# Fitting a nanobody to a DUF1843 helical surface

Our target, a DUF1843 domain-containing protein, poses a problem of mixed chemistry. Its helices expose greasy side chains beside glutamates and other polar groups, and loops flank the site. A binder has to cover the hydrocarbon without stranding charges or hydrogen-bonding groups away from water.

Target sequence: MKNFANAEFSPEVIDLMTIALEAAVATLPEPVHSSHVNALAESILRTAGAGERDILNLQRIALMELQLATRN

Starting nanobody: DVQLVESGGGLVQPGGSLRLSCAYSGSIIRLFVMDWYRQAPGKERELVAGIIVGRGGRADSTNYADSVKGRFTISRDSAKNTVYLQMNSLKPEDTAVYYCNALFISPNGMSNYWGQGTQVTVSS

In silico complex, binder last:
Amino acid sequence: MKNFANAEFSPEVIDLMTIALEAAVATLPEPVHSSHVNALAESILRTAGAGERDILNLQRIALMELQLATRN
Amino acid sequence: DVQLVESGGGLVQPGGSLRLSCAYSGSIIRLFVMDWYRQAPGKERELVAGIIVGRGGRADSTNYADSVKGRFTISRDSAKNTVYLQMNSLKPEDTAVYYCNALFISPNGMSNYWGQGTQVTVSS
Repeated sequence: MKNFANAEFSPEVIDLMTIALEAAVATLPEPVHSSHVNALAESILRTAGAGERDILNLQRIALMELQLATRN
Repeated sequence: DVQLVESGGGLVQPGGSLRLSCAYSGSIIRLFVMDWYRQAPGKERELVAGIIVGRGGRADSTNYADSVKGRFTISRDSAKNTVYLQMNSLKPEDTAVYYCNALFISPNGMSNYWGQGTQVTVSS
């Protein structure tokens, strides 16, 4: 069994990631699609795993990556 | 630890109905998303339906693959820690292993977890 969430996050960082995800999802046009929420979460996890701790940066990077993935 | 267990699969005639359940348990702070996927033999796994859990009493958001719209309904019962997929008007092309996938927030992180699947067979 593989666990790709093996980067250790403090409860504080988990809170930051959760806030960033909530904020990013809140900007999506309705109706919200679950594939977009999953993509935002993956971006936030990766970016926080790389050391990012600013909620706005986590949010903006995730939204930018989603926009690029869905531009077709 | 977090666990997802699918149930409710089986053999059904075309036009029949089944209700799948995905029960989740473990150290979970929050369920963000539950998706149902399916995989037929020789095909890639495909998204069937998703539910994004509403916050603060707000209604959940749902999405469906075009091939199941109007026939399948995703819903949840938070008191039972279970998400359902009601499958009506089943067709032979719905035959597949159905998997649930959940995005959870837990004390250990934010990640997606997969269940092990339940077989649905639609055959006359």

All structures and outcomes here are computed, and none has been checked by experiment. Residues are numbered sequentially along each chain, without an antibody numbering scheme. Every edit is to the binder, and each mutant is compared with the parent sequence, meaning the best design so far.

## CDR3 and the helical face

Problem: Is the S106L/N108L mutant predicted to bind worse than the parent sequence?

Solution: No, it is predicted to bind better, and it becomes the parent. In CDR3, N108 only grazes the target, whereas L108 rests against target E8 and pairs backbones with F9. Position 106 brushes target I14 either way. The new loop contact plausibly helps, though the edits are not separated.

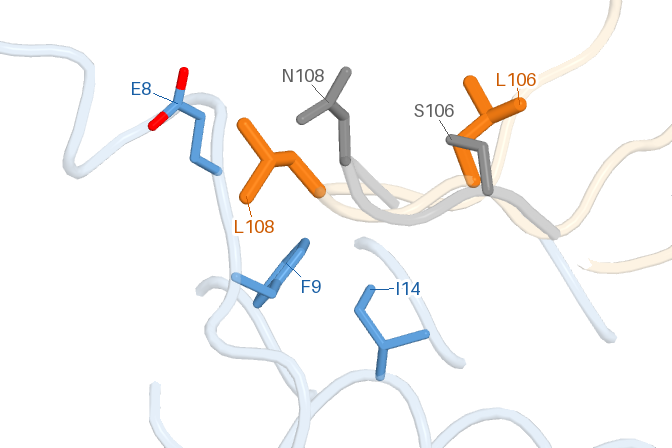
N108L and S106L near target E8, F9 and I14, with old side chains gray, new ones orange and target residues blue. Dashes in these pictures mark polar contacts in a single prediction; the discussion ignores those that don't recur across predictions.

Problem: Does F32V/M110F increase, decrease or preserve predicted binding?

Solution: Predicted binding decreases, so the parent stays. In CDR1, the smaller V32 gives up phenylalanine's packing against target L21, E22 and V37. In CDR3, F110 keeps methionine's partners, target M17, L21 and A41, and adds I44. Lost coverage or an awkwardly rigid ring could be responsible.

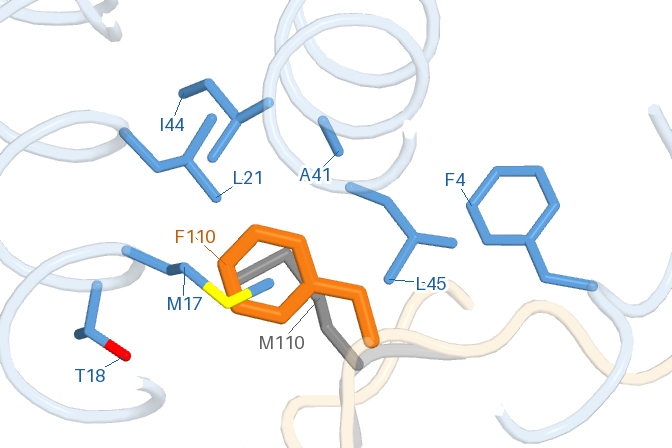
M110F among target M17, L21, A41 and I44.

Problem: Would you expect L108S/M110Q to loosen the binder's hold?

Solution: Yes, the modelled hold loosens greatly, and the mutant is dropped. S108 loses the backbone bond to target F9, Q110 finds no lasting partner, and the binder shifts position. A polar amide probably suits methionine's greasy patch poorly, although both edits may contribute.

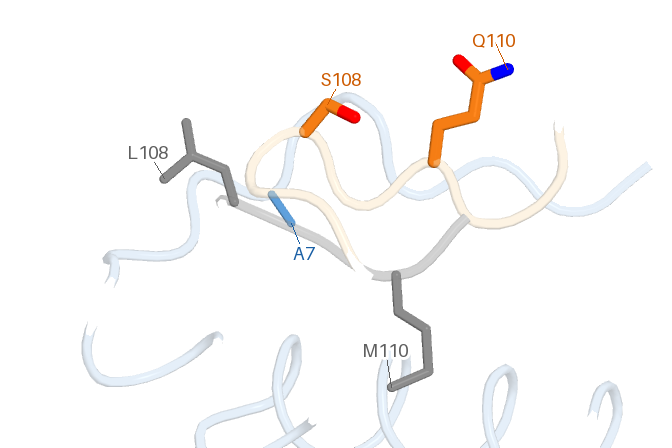
M110Q and L108S near target A7, with the old binder overlaid on the new pose.

## CDR2 and the acidic rim

Problem: Which way does predicted binding move with R58K?

Solution: The prediction stays flat, and the parent is kept. CDR2's R58 only skims target E22 and A26, and lysine makes no stable contact, so there is apparently little to lose.

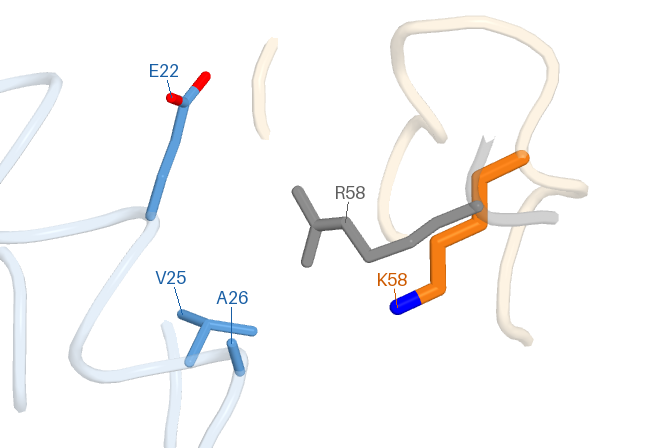
R58K near target E22, V25 and A26.

## Along CDR3

Problem: Is P107S/N112L likely to make the binder stickier?

Solution: No, it is predicted to be far less sticky and is discarded. Position 107 lightly touches target F9 and I14 before and after. L112 gives up asparagine's hydrogen bond to target N38 without packing firmly in return. That trade may be the cost, or serine may leave the loop floppier.

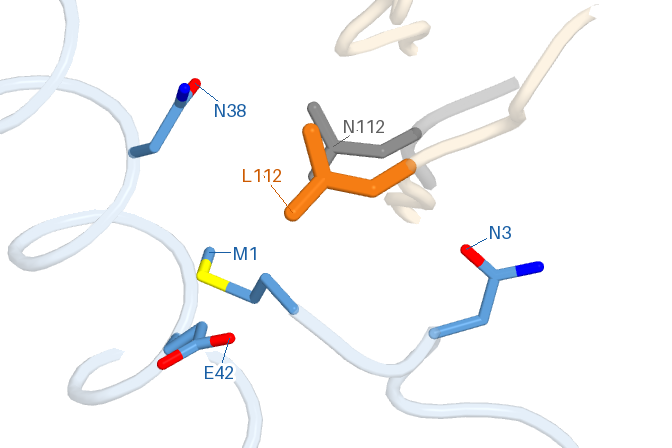
N112L near target M1, N3, N38 and E42.

Problem: Might the G109R mutant be expected to bind more poorly?

Solution: No, it should bind better, and it is the new parent. Glycine hardly reaches the target, while arginine forms a salt bridge with target E8. Binder L108 also gains packing on target S10 and P11, though M110 loses target A41. Pairing opposite charges likely helps secure the target's N-terminal loop.

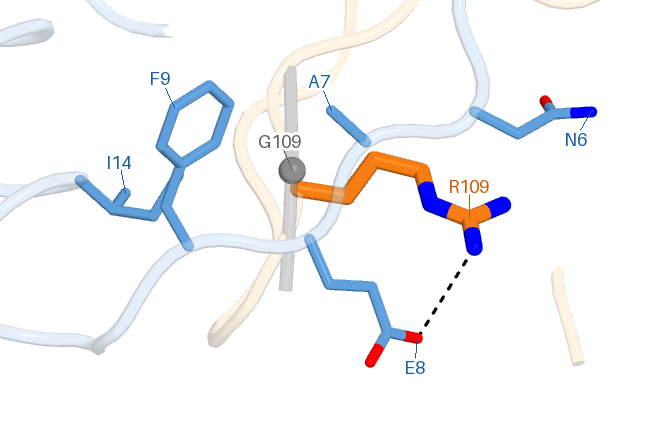
G109R beside target N6, A7, E8, F9 and I14.

## Across the interface, from CDR2 to CDR3

Problem: Is I52V/S111A/N112F predicted to bind worse than its parent?

Solution: No, the prediction improves, and all three edits carry forward. F112 replaces the hydrogen bond to target N38 with packing across N38 and E42. In CDR2, V52 keeps target S34 and V37 but releases V32, whose backbone now hydrogen-bonds to binder framework S61. A111 loses serine's faint contacts. The broad ring may help, but no edit is isolated.

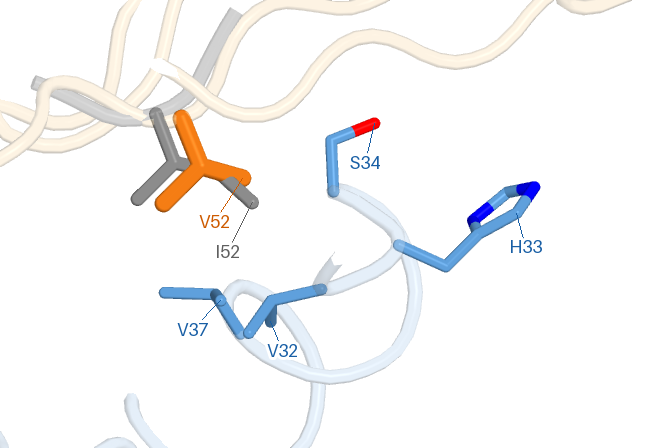
I52V beside target V32, H33, S34 and V37.

Problem: Would you classify predicted binding with P107V/L108F/R109A as increased, decreased or unchanged?

Solution: Unchanged in the model, so the parent stands. A109 loses arginine's salt bridge to target E8 and its hydrogen bond to the N6 backbone. However, V107 settles against target P11, and F108 covers E8 and P11 while keeping the F9 backbone bond. Nonpolar packing may offset the missing charge.

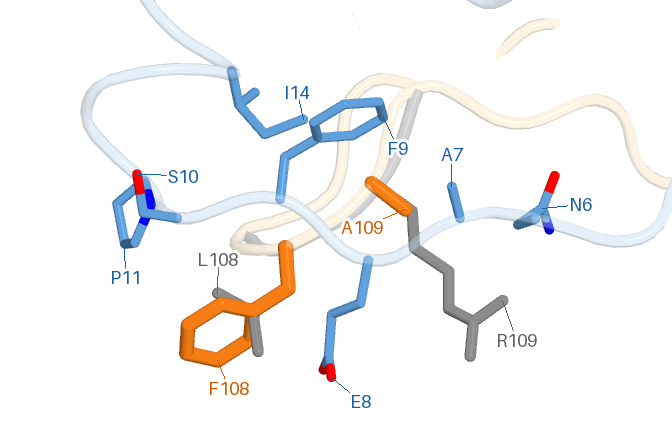
L108F and R109A along target residues N6 to P11 and I14.

Problem: Would you expect R58Y/L103I/R109Y to weaken the grip?

Solution: Yes, the predicted grip is much weaker, and the edits are dropped. Y109 packs on target A7 and E8 without the salt bridge, and position 58 stays peripheral. In CDR3, I103 reaches target V37 and N38 as well as A41. Since the previous mutant tolerates losing that bridge, isoleucine's branching near the backbone is a suspect, though an unproven one.

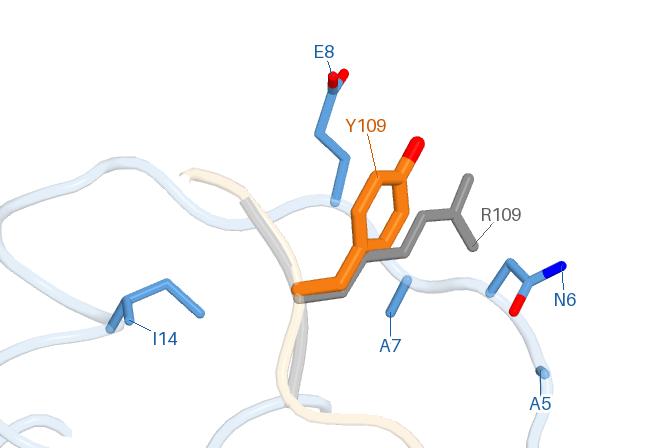
R109Y near target A5, N6, A7, E8 and I14.

Problem: In which direction does V52L move predicted binding?

Solution: The prediction is level, leaving the parent in place. Leucine keeps target V37 and swaps S34 for V32, while binder S61 loses its bond to the target V32 backbone. The gains and losses seem to cancel.

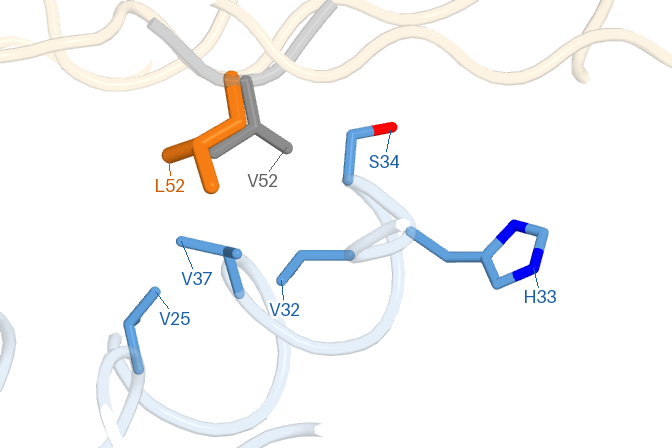
V52L near target V25, V32, H33, S34 and V37.

## The CDR3 loop and its neighbors

Problem: Is L106T/P107R likely to give a stickier binder?

Solution: No, predicted binding is similar, and the parent remains. T106 grazes target I14 just as leucine does, and R107 leans on target P11, which proline only brushes. Both positions seem exposed enough to accept polar groups.

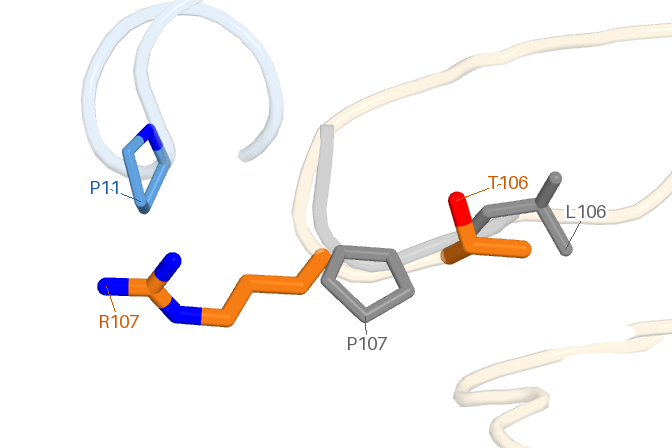
P107R and L106T near target P11.

Problem: Might L103M/I105L/P107L be expected to bind more poorly?

Solution: Yes, far poorer binding is expected, so it is set aside. M103 adds target L21 to its A41 contact, position 105 still skims target I14 and T18, and L107 packs on target P11. Binder M110 loses target A41, but that also happens in harmless mutants. The contacts do not explain this drop.

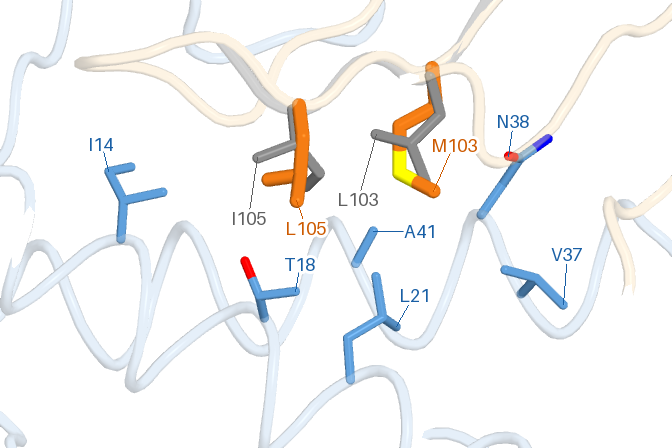
L103M and I105L near target I14, T18, L21, V37, N38 and A41.

## CDR1 and the central helices

Problem: Is F32R/R109G/F112L predicted to bind worse than the parent?

Solution: Yes, the prediction is much worse, and the mutant is rejected. R32 trades packing on target L21 and E22 for a salt bridge to E22, while binder R30 loses its own. G109 abandons target E8, binder L108 loses its bond to target F9, and L112 loses the ring's packing on target N38 and E42. Several anchors fail together, so blame cannot be assigned.

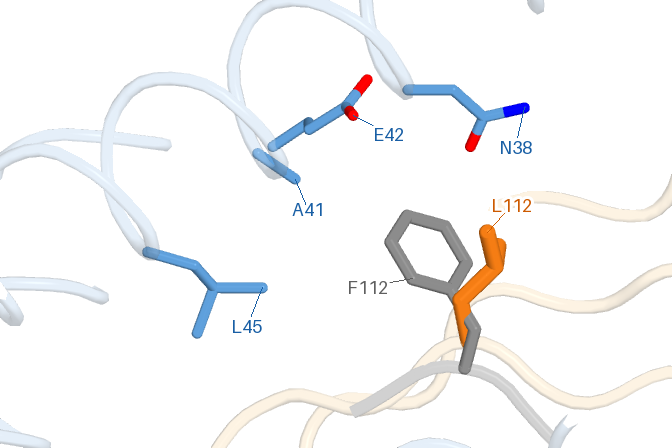
F112L beside target N38, A41, E42 and L45.

Problem: Does F32G/F112W raise, lower or preserve predicted binding?

Solution: Predicted binding is preserved, and the parent is retained. G32 gives up target L21 and E22. W112 keeps target N38 and E42, extends over A41 and L45, and hydrogen-bonds to N38. The larger ring may compensate, or F32 may matter less than its contacts suggest.

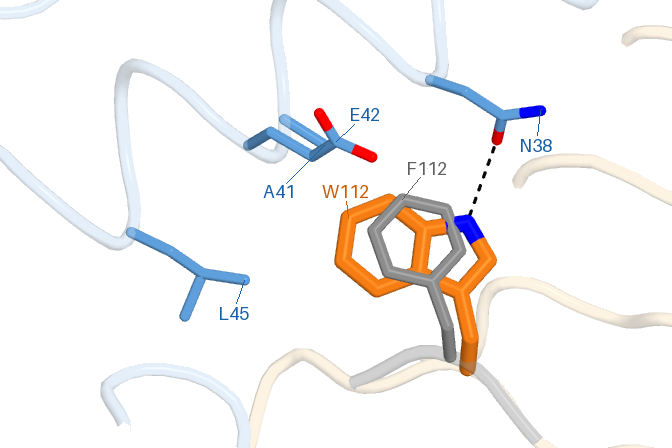
F112W against target N38, A41, E42 and L45.

Problem: Would you expect D35E/R55G to loosen the hold?

Solution: No, the modelled hold is about the same, so the parent stays. In CDR1, the longer E35 keeps aspartate's hydrogen bonds to target S34 and N38. In CDR2, G55 loses a salt bridge to target E22, perhaps cheaply because binder R30 also pairs with that acid.

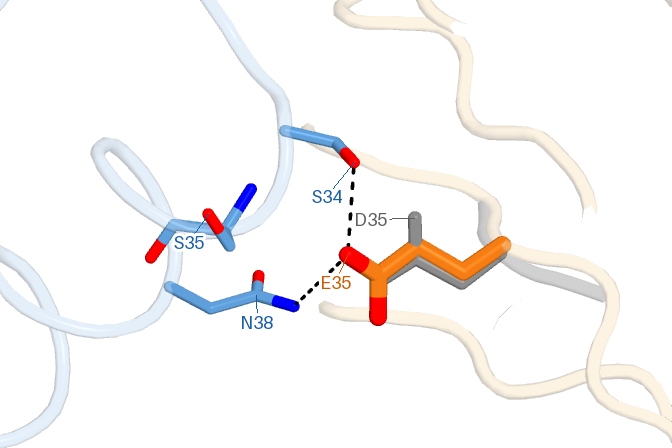
D35E near target S34, S35 and N38.

## The flanking loops

Problem: Which way does V52I/L108N shift predicted binding?

Solution: The prediction holds steady, and the parent is kept. I52 adds target V32 and H33, while binder S61 loses its contacts on that loop. N108 sheds leucine's packing but keeps the backbone pairing with target F9 and adds another hydrogen bond there. That pairing may matter more than a greasy side chain.

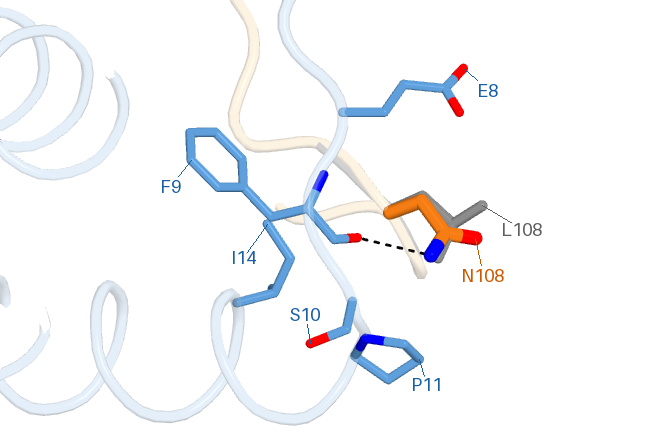
L108N beside target E8, F9, S10, P11 and I14.

## What this target wants

The best design carries I52V/S106L/N108L/G109R/S111A/N112F. It is predicted to bind far better than the start, with a confidently modelled interface.

Final sequence: DVQLVESGGGLVQPGGSLRLSCAYSGSIIRLFVMDWYRQAPGKERELVAGIVVGRGGRADSTNYADSVKGRFTISRDSAKNTVYLQMNSLKPEDTAVYYCNALFILPLRMAFYWGQGTQVTVSS

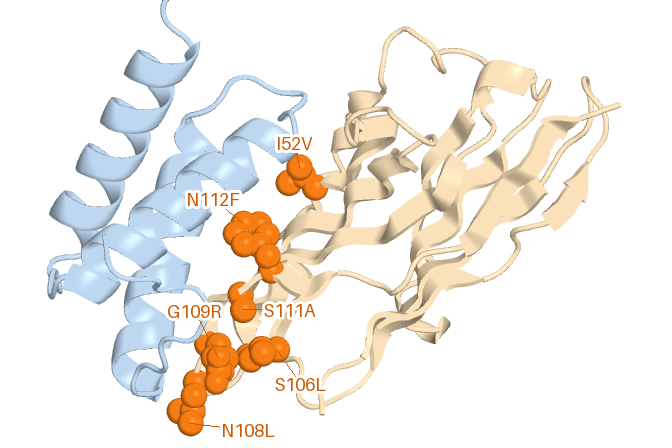
The final complex, with the target pale blue, the binder pale orange and the changed side chains as orange spheres.

The predictions favor a nonpolar center, with binder L103 on target A41 and M110 across target M17, L21, A41 and L45. Every mutant altering either position fares worse, though always alongside other edits. At binder 112 they favor an aromatic ring over target N38 and E42.

At the target's N-terminal loop, they favor backbone pairing between binder 108 and target F9, plus arginine at binder 109 facing target E8. That arginine is the only edit to improve the prediction alone, although added packing may substitute for it.

Across the site, the favored design has a medium-sized aliphatic residue at binder 52 and an acid at binder 35, by target S34. Binder N63 hydrogen-bonds to target H33 and S34, and binder R30 pairs with target E22, though neither is edited here. Binder 58, 106 and 107 look more permissive.

The predictions argue against leucine at binder 112, a polar residue at 110 and reshaping 103, and against assuming that more contacts mean a better fit.